The target is the Integrase DNA-binding domain-containing protein from Vibrio.

Target sequence: MAITQKEIVGLKPKSSAYYVWDDDRTKGSGRLGVKVFTSGNKGFVFRYYRQSKRLFIQLGRFPALSLVDARKEAHKLGLMLKQGLDPEGSPQLA

Starting minibinder sequence: MSEREFRALISEGKATLRRVIRSGSPGDLRAALRSADRLEDARDEARRSGSVRSPRLQRRARRLIRRAEEIQRRALAA

Predicted starting complex, target first:
């Protein structure tokens, strides 16, 4: 079941940060999720695996970054993974 | 997490913010947001364990997190 904007708005903070994962994405190429911080802040992440390590890319904070735009970014990153590219392959990353 | 490690995350947050302010690049923004998420996780862990009790360090971390969010907000509004 794919997450919705209404569901994201309704997510309540808990005693520790947690994730809600979206089902609406390309099979096996990473997954979009919403991270809910204990502060109540929310952000979009893209989870993927490389060399048996679980890795996360921060896409942006909700609501400034919309769910639609987060899905567009996740799709782009998923296509890069299918091509064998590293989504964090920017030489300017520290 | 130790206070030393928390200070290191603050230093990283400052560095990533300087970089994105200078470059404006999407990759540098992503790095700044990653540092902000690490800082929020660290504050969360410190709260649960009581390991980092300095209010000054906690406030500094919060300001860096807010700064990264603001840079993103401005970028998306443009």
């Amino acid at each position: 079941m794919a997450i919705t904007q209404k569901e994201i708005v309704g997510l309540k903070p808990k005693s520790s940060a947690y994730y809600v994962w979206d089902d609406d994405r390309t099979k096996g190429s990473g997954r979009l999720g919403v991270k809910v911080f204990t502060s109540g802040n929310k952000g979009f992440v893209f989870r993927y695996y490389r060399q048996s390590k679980r890795l996360f890319i921060q896409l942006g904070r909700f609501p400034a970054l919309s769910l639609v735009d987060a899905r567009k970014e996740a799709h782009k990153l998923g296509l890069m993974l299918k091509q064998g590219l590293d989504p964090e392959g920017s030489p300017q990353l520290a | 997490m130790s206070e030393r490690e928390f200070r290191a995350l603050i230093s990283e947050g400052k560095a990533t913010l300087r970089r994105v302010i200078r470059s404006g690049s999407p990759g540098d923004l992503r790095a700044a947001l990653r540092s902000a998420d690490r800082l929020e996780d660290a504050r969360d862990e410190a709260r649960r364990s009581g390991s980092v009790r300095s209010p000054r360090l906690q406030r500094r971390a919060r300001r860096l997190i807010r700064r990264a969010e603001e840079i993103q907000r401005r970028a998306l509004a443009a």

Every structure and outcome below reflects a computed view of the interface, and none was measured in a lab.

## Step 1: D44Q

D44, on the binder's second helix, hydrogen-bonded to and lay against target T38. D44Q was predicted to give a much looser binder than the starting design. The variant had no reliable pose. Glutamine is longer and uncharged, so it may have been unable to reproduce aspartate's short polar contact.

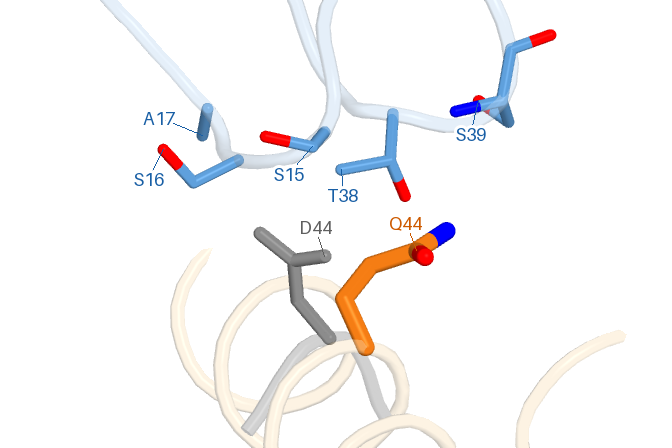
D44Q overlaid on the earlier pose near target T38 and S39, with the old side chain gray, the new one orange and target residues blue. Only one of the repeated predictions is pictured each time, with dashes for its possible hydrogen bonds; the discussion ignores those that don't recur across predictions.

## Step 2: R34H/A36Q

On the same helix, R34 rested on target Q58 and formed a salt bridge with target E88, while A36 grazed target R61. R34H/A36Q strongly disfavored binding in the prediction, and no convincing complex emerged. Histidine lacks arginine's reach and dependable charge, and glutamine adds bulk, but either edit could have been responsible.

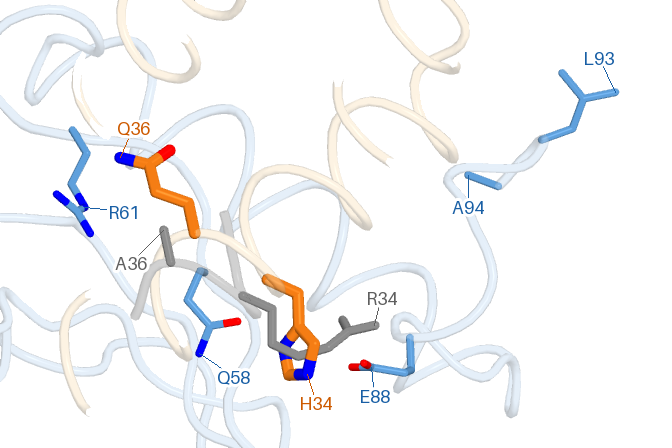
R34H/A36Q with target Q58, R61 and E88.

## Step 3: R48K

Farther along the second helix, R48 only brushed target S15 and S16. For binding the target, R48K presumably made the design superior to the start, and it became the current lead. K48 hydrogen-bonded to the backbone of target S15 and to S16. Its compact amine probably fitted there more easily than arginine's broad tip.

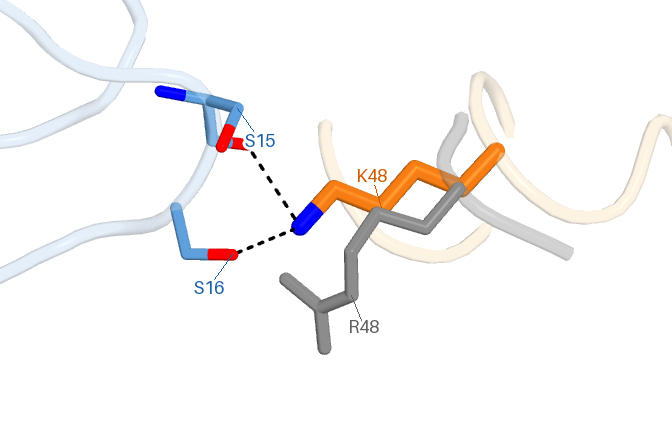
R48K beside target S15 and S16.

## Step 4: E40A

Binder E40 lay against target F37 and N41, hydrogen-bonded to S39 and N41, and paired with the charge of R61. E40A likely made the binder far looser than the current lead. Its placement became uncertain, plausibly because alanine's methyl group could supply neither the reach nor the polar bonds.

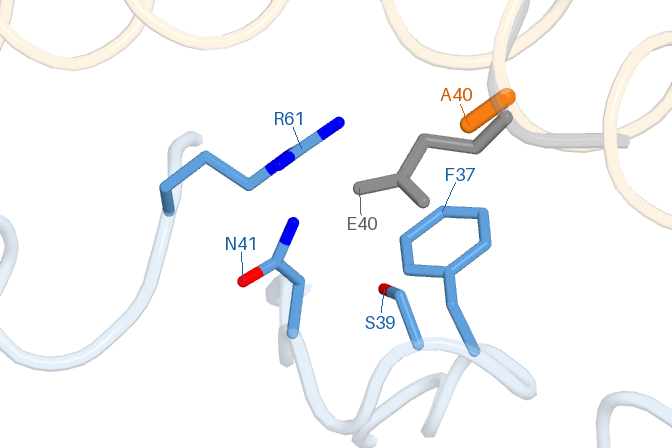
E40A overlaid on the earlier pose, with target F37, S39, N41 and R61.

## Step 5: D37P/R47K

Binder D37 touched target F37 and Q58 and formed a salt bridge with R61, while binder R47 had only a glancing contact with target T38. D37P/R47K was computed to disfavor binding heavily, leaving no trustworthy pose. Proline interrupts a helix's backbone hydrogen bonds and was the likelier cause, though it was not tested alone.

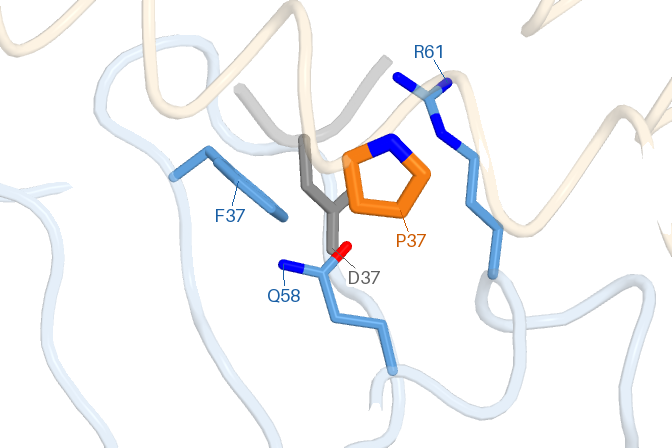
D37P with target F37, Q58 and R61.

## Step 6: D37L/D41H

These binder aspartates sat a helical turn apart: D37 lay against target F37 and Q58 and paired with R61, and D41 paired with target K35. In predicted binding, D37L/D41H made the design far superior to the current lead. It took over as lead, with K48 retained.

The binder shifted. L37 settled onto target F37, G43, Q58 and G60, while H41 hydrogen-bonded to target K35 and leaned on F37 and Q58. Binder L33 now met target R61, binder R38 met Q58, and binder D44 paired with K35. Binder R30 lost target I57, and binder R34 lost Q58 and E88.

Glycines leave room on a strand's face, and beside a phenylalanine they offer a shallow seat for a nonpolar group. Covering this patch probably outweighed the lost salt bridges, although the two edits' shares could not be separated.

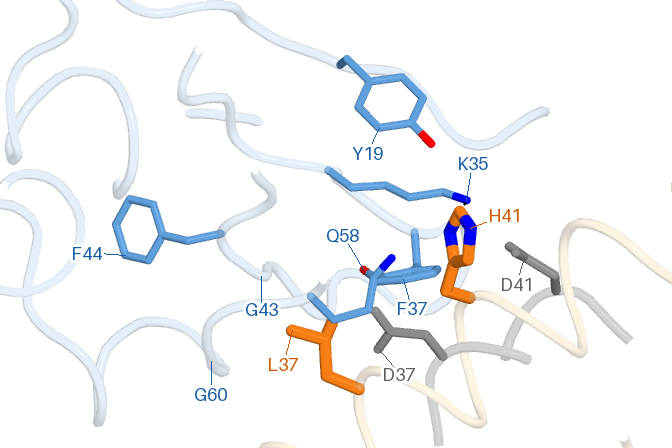
D37L/D41H with target K35, F37, G43, Q58 and G60.

## Step 7: L37A

Binder L37 covered target F37, G43, Q58 and G60. L37A was expected to leave the binder much looser than the current lead. No dependable pose was found. Alanine suits a helix but was probably too small to fill the patch.

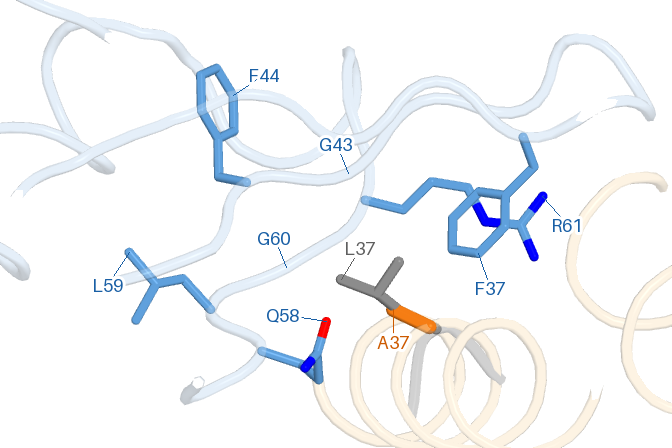
L37A overlaid on the earlier pose, with target F37, G43, Q58 and G60.

## Step 8: L33S

L33, on the binder's second helix, rested against target R61. L33S disfavored binding in the model. Serine still touched R61, but on the third helix, binder E69 lost target N41 and binder Q72 no longer lay against R61. Leucine's bulk may have steadied R61 and the contacts around it.

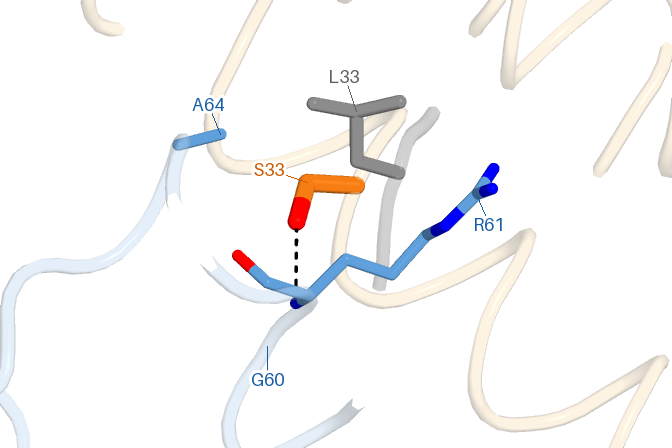
L33S with target G60, R61 and A64.

## Step 9: L33S/R38Q

Binder L33 leaned on target R61, and binder R38 on target Q58. As a binding partner, L33S/R38Q was presumably far inferior to the current lead. S33 merely skimmed target G60, R61 and A64, Q38 hardly reached Q58, and binder E69 stopped resting on target N41. The setback exceeded that of L33S alone, suggesting that R38Q carried its own cost.

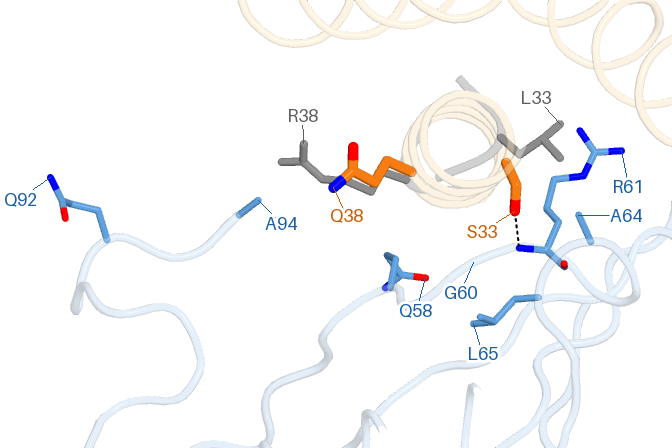
L33S/R38Q with target Q58, G60, R61 and A64.

## Step 10: V20L

V20, on the binder's first helix, had no lasting contact with the target. V20L likely made the binder neither appreciably tighter nor looser, and the current lead was kept. L20 also stayed clear of the target, as might be expected of a conservative edit away from the interface.

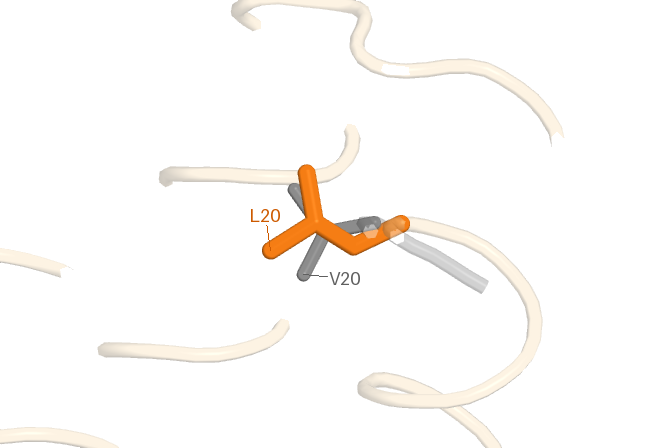
V20L, with no target residue near enough to draw.

## Step 11: R38Q/S49T

Binder R38 lay against target Q58, while S49, later in the same helix, made no consistent target contact. R38Q/S49T was predicted to disfavor binding strongly. The pose moved, Q38 only grazed Q58, T49 remained unengaged, and binder Q72 no longer rested on target A64. This again pointed to arginine's long side chain, though S49T may have contributed.

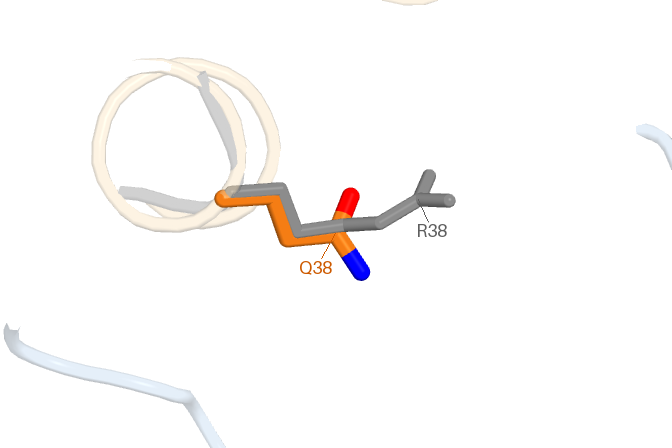
R38Q with the old binder overlaid on the new pose and no target residue near enough to draw.

## Step 12: L37I/D44I

Binder L37 occupied the patch around target F37 and G43, and binder D44 touched F37 and paired with target K35. In computed binding, L37I/D44I left the design far inferior to the current lead, with no settled pose. Isoleucine branches close to the backbone and may have fitted the patch poorly, while at position 44 it removed a charge partner for K35. Either could account for the result.

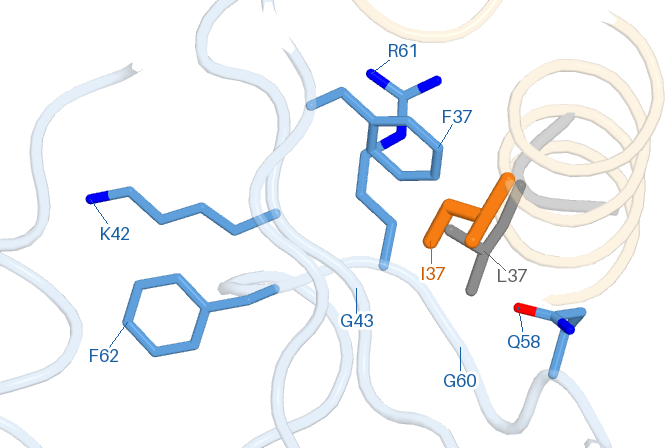
L37I overlaid on the earlier pose, with target F37, G43, Q58 and G60.

## Step 13: Q72R/L76A

On the binder's third helix, Q72 lay against target R61 and A64 and hydrogen-bonded to the backbone of F62 and A64. Binder L76 rested on target P63. Q72R/L76A likely made the binder much looser than the current lead.

Neither new residue kept a stable target contact, and binder E69 lost its hydrogen bond to target N41. Binder L37 and E40 picked up target R61, evidently without compensating. Together, the edits seem to have loosened the third helix's hold on this loop.

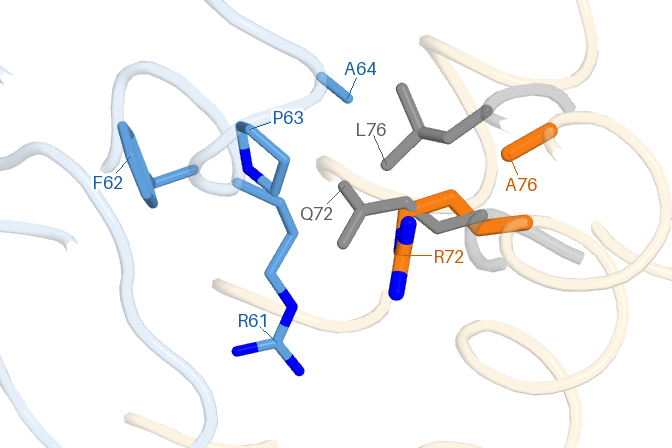
Q72R/L76A with target R61, F62, P63 and A64.

## Step 14: H41R

Binder H41 hydrogen-bonded to target K35 and sat against F37 and Q58. H41R sharply disfavored binding in the prediction, and the complex could not be placed with confidence. Arginine probably brought an unwelcome positive charge toward K35 while giving up the ring's compact fit.

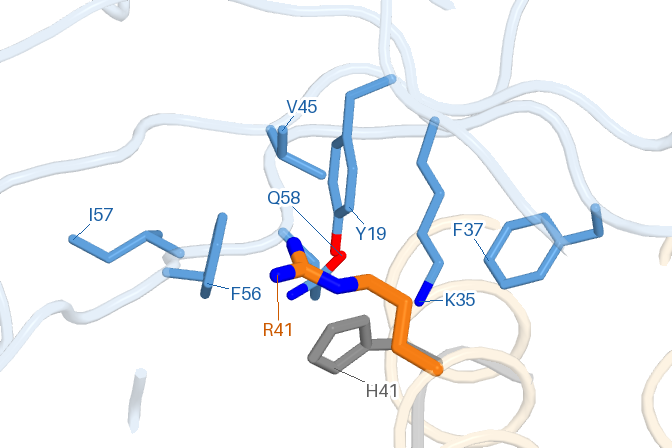
H41R overlaid on the earlier pose, with target Y19, K35, F37 and Q58.

## Step 15: L33T

Binder L33 rested on target R61. For target binding, L33T presumably made the design far inferior to the current lead. Yet T33 touched both R61 and A64, and binder E40 gained a salt bridge with R61, so the contacts did not explain the drop. Like serine, threonine is smaller, more polar and less suited to a helix than leucine, which may have mattered.

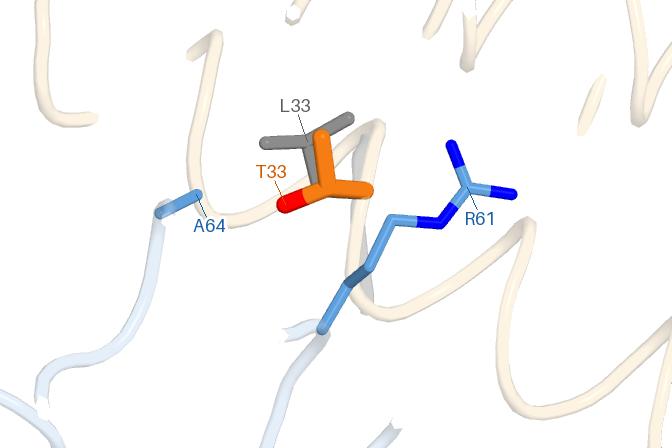
L33T with target R61 and A64.

## Step 16: R38E

Binder R38 leaned on target Q58. R38E was modelled as a far looser binder than the current lead. E38 made no lasting target contact, binder E45 lost its salt bridge with target K35, and binder Q72 no longer rested on target A64. As with glutamine, the shorter side chain may have failed to brace Q58, and reversing the charge could have added to the cost.

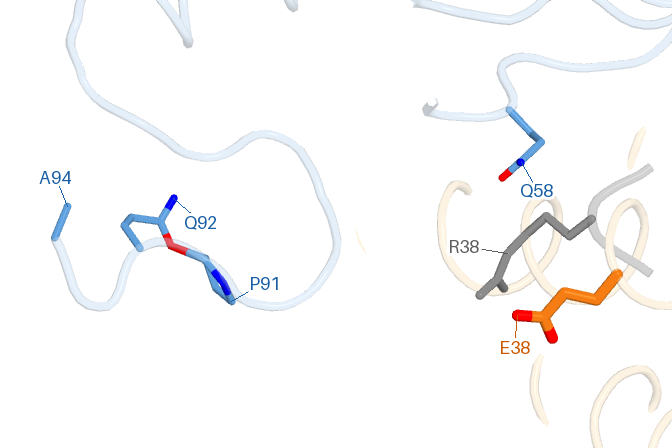
R38E with target Q58, P91, Q92 and A94.

## Step 17: L37M

Binder L37 sat on target F37, G43, Q58 and G60. L37M had a roughly neutral influence on predicted binding, so the current lead stayed. M37 kept those contacts and also reached target F44. Binder R34 gained target G60 and binder E40 paired with R61, while binder D44, E45 and Q72 lost contacts with target F37, K35 and R61, respectively. Flexible, nonpolar methionine apparently filled the patch about as well as leucine.

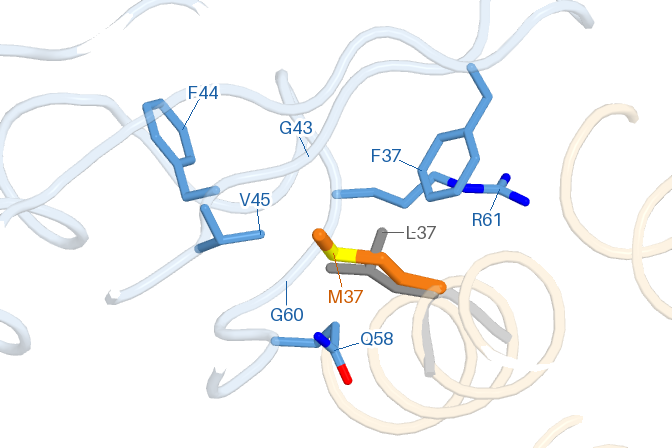
L37M with target F37, G43, F44, Q58 and G60.

## Step 18: E40L/A68E

Binder E40 lay against target F37 and N41 and hydrogen-bonded to S39 and N41. A68, on the binder's third helix, just brushed target R61. In expected binding, E40L/A68E made the design far inferior to the current lead, and no credible pose resulted. Like alanine, leucine cannot make glutamate's hydrogen bonds, a likely cause, although A68E could share the blame.

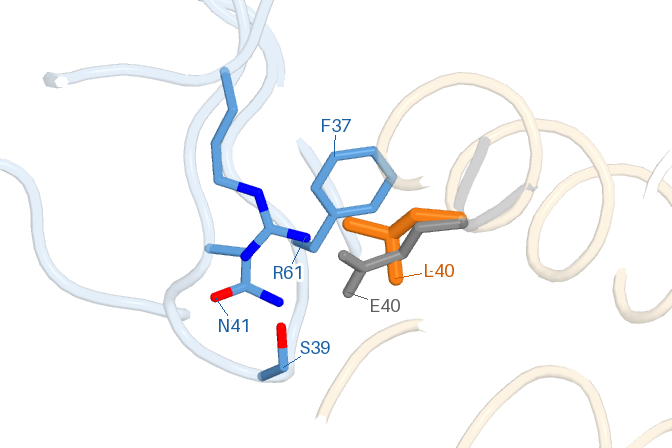
E40L overlaid on the earlier pose, with target F37, S39, N41 and R61.

## Step 19: L33S/E69V

Binder L33 touched target R61, while binder E69 hydrogen-bonded to target N41 and lay against N41 and R61. L33S/E69V likely made the binder looser than the current lead. S33 only skimmed R61 and A64, and V69 kept R61 but lost N41. Binder Q72 lost its contact with R61 and its hydrogen bond to the A64 backbone. L33S alone had fared similarly, so no separate cost could be assigned to E69V.

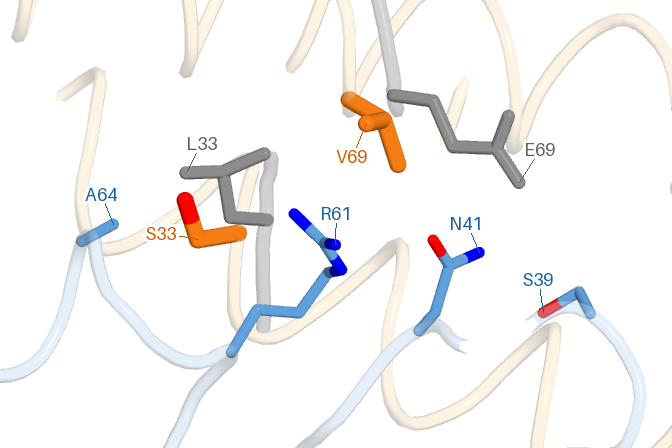
L33S/E69V with target S39, N41, R61 and A64.

## The final design

The best design came from step 6 and carried D37L/D41H/R48K. It was predicted to bind far better than the start, with a confidently modelled interface.

Final sequence: MSEREFRALISEGKATLRRVIRSGSPGDLRAALRSALRLEHARDEARKSGSVRSPRLQRRARRLIRRAEEIQRRALAA

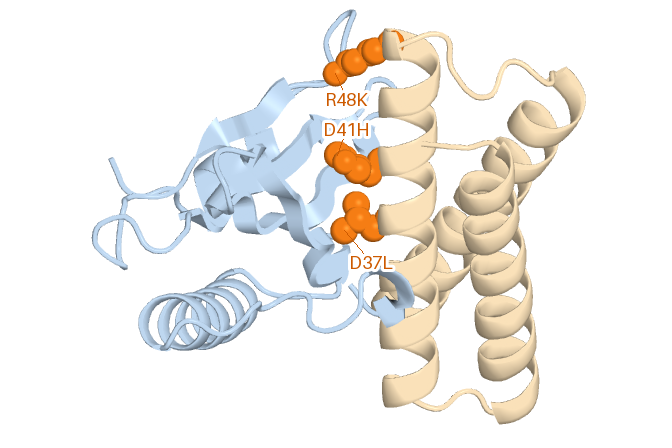
The final complex, with the target pale blue, the binder pale orange and side chains that differ from the start as orange spheres.

## What this target wants

The predictions favored a sizeable nonpolar side chain, leucine or methionine, at binder position 37, covering the strand face at target F37, G43, Q58 and G60. Around it, they favored binder H41 against target K35, F37 and Q58, and binder E40 bonding to target S39 and N41. Binder D44 and E45 supplied negative charges for K35.

On the flanks, the models preferred binder L33 against target R61 and binder R38 against target Q58. On the third helix, they favored keeping the pair of Q72, bonded to the target's loop backbone, and L76, resting on target P63. Binder E69 reached target N41, though its own value was unresolved. K48 helped in the earlier pose, but finally sat near the like charge of target K35, so its lasting benefit was uncertain.

The predictions argued against alanine at binder position 37 or 40, small polar residues at 33, glutamate or glutamine at 38, and arginine at 41. Proline and isoleucine at 37 also fared badly, though only in paired edits. Overall, they favored a well-filled nonpolar center ringed by matching polar groups, and an extra salt bridge did not by itself signal a better design.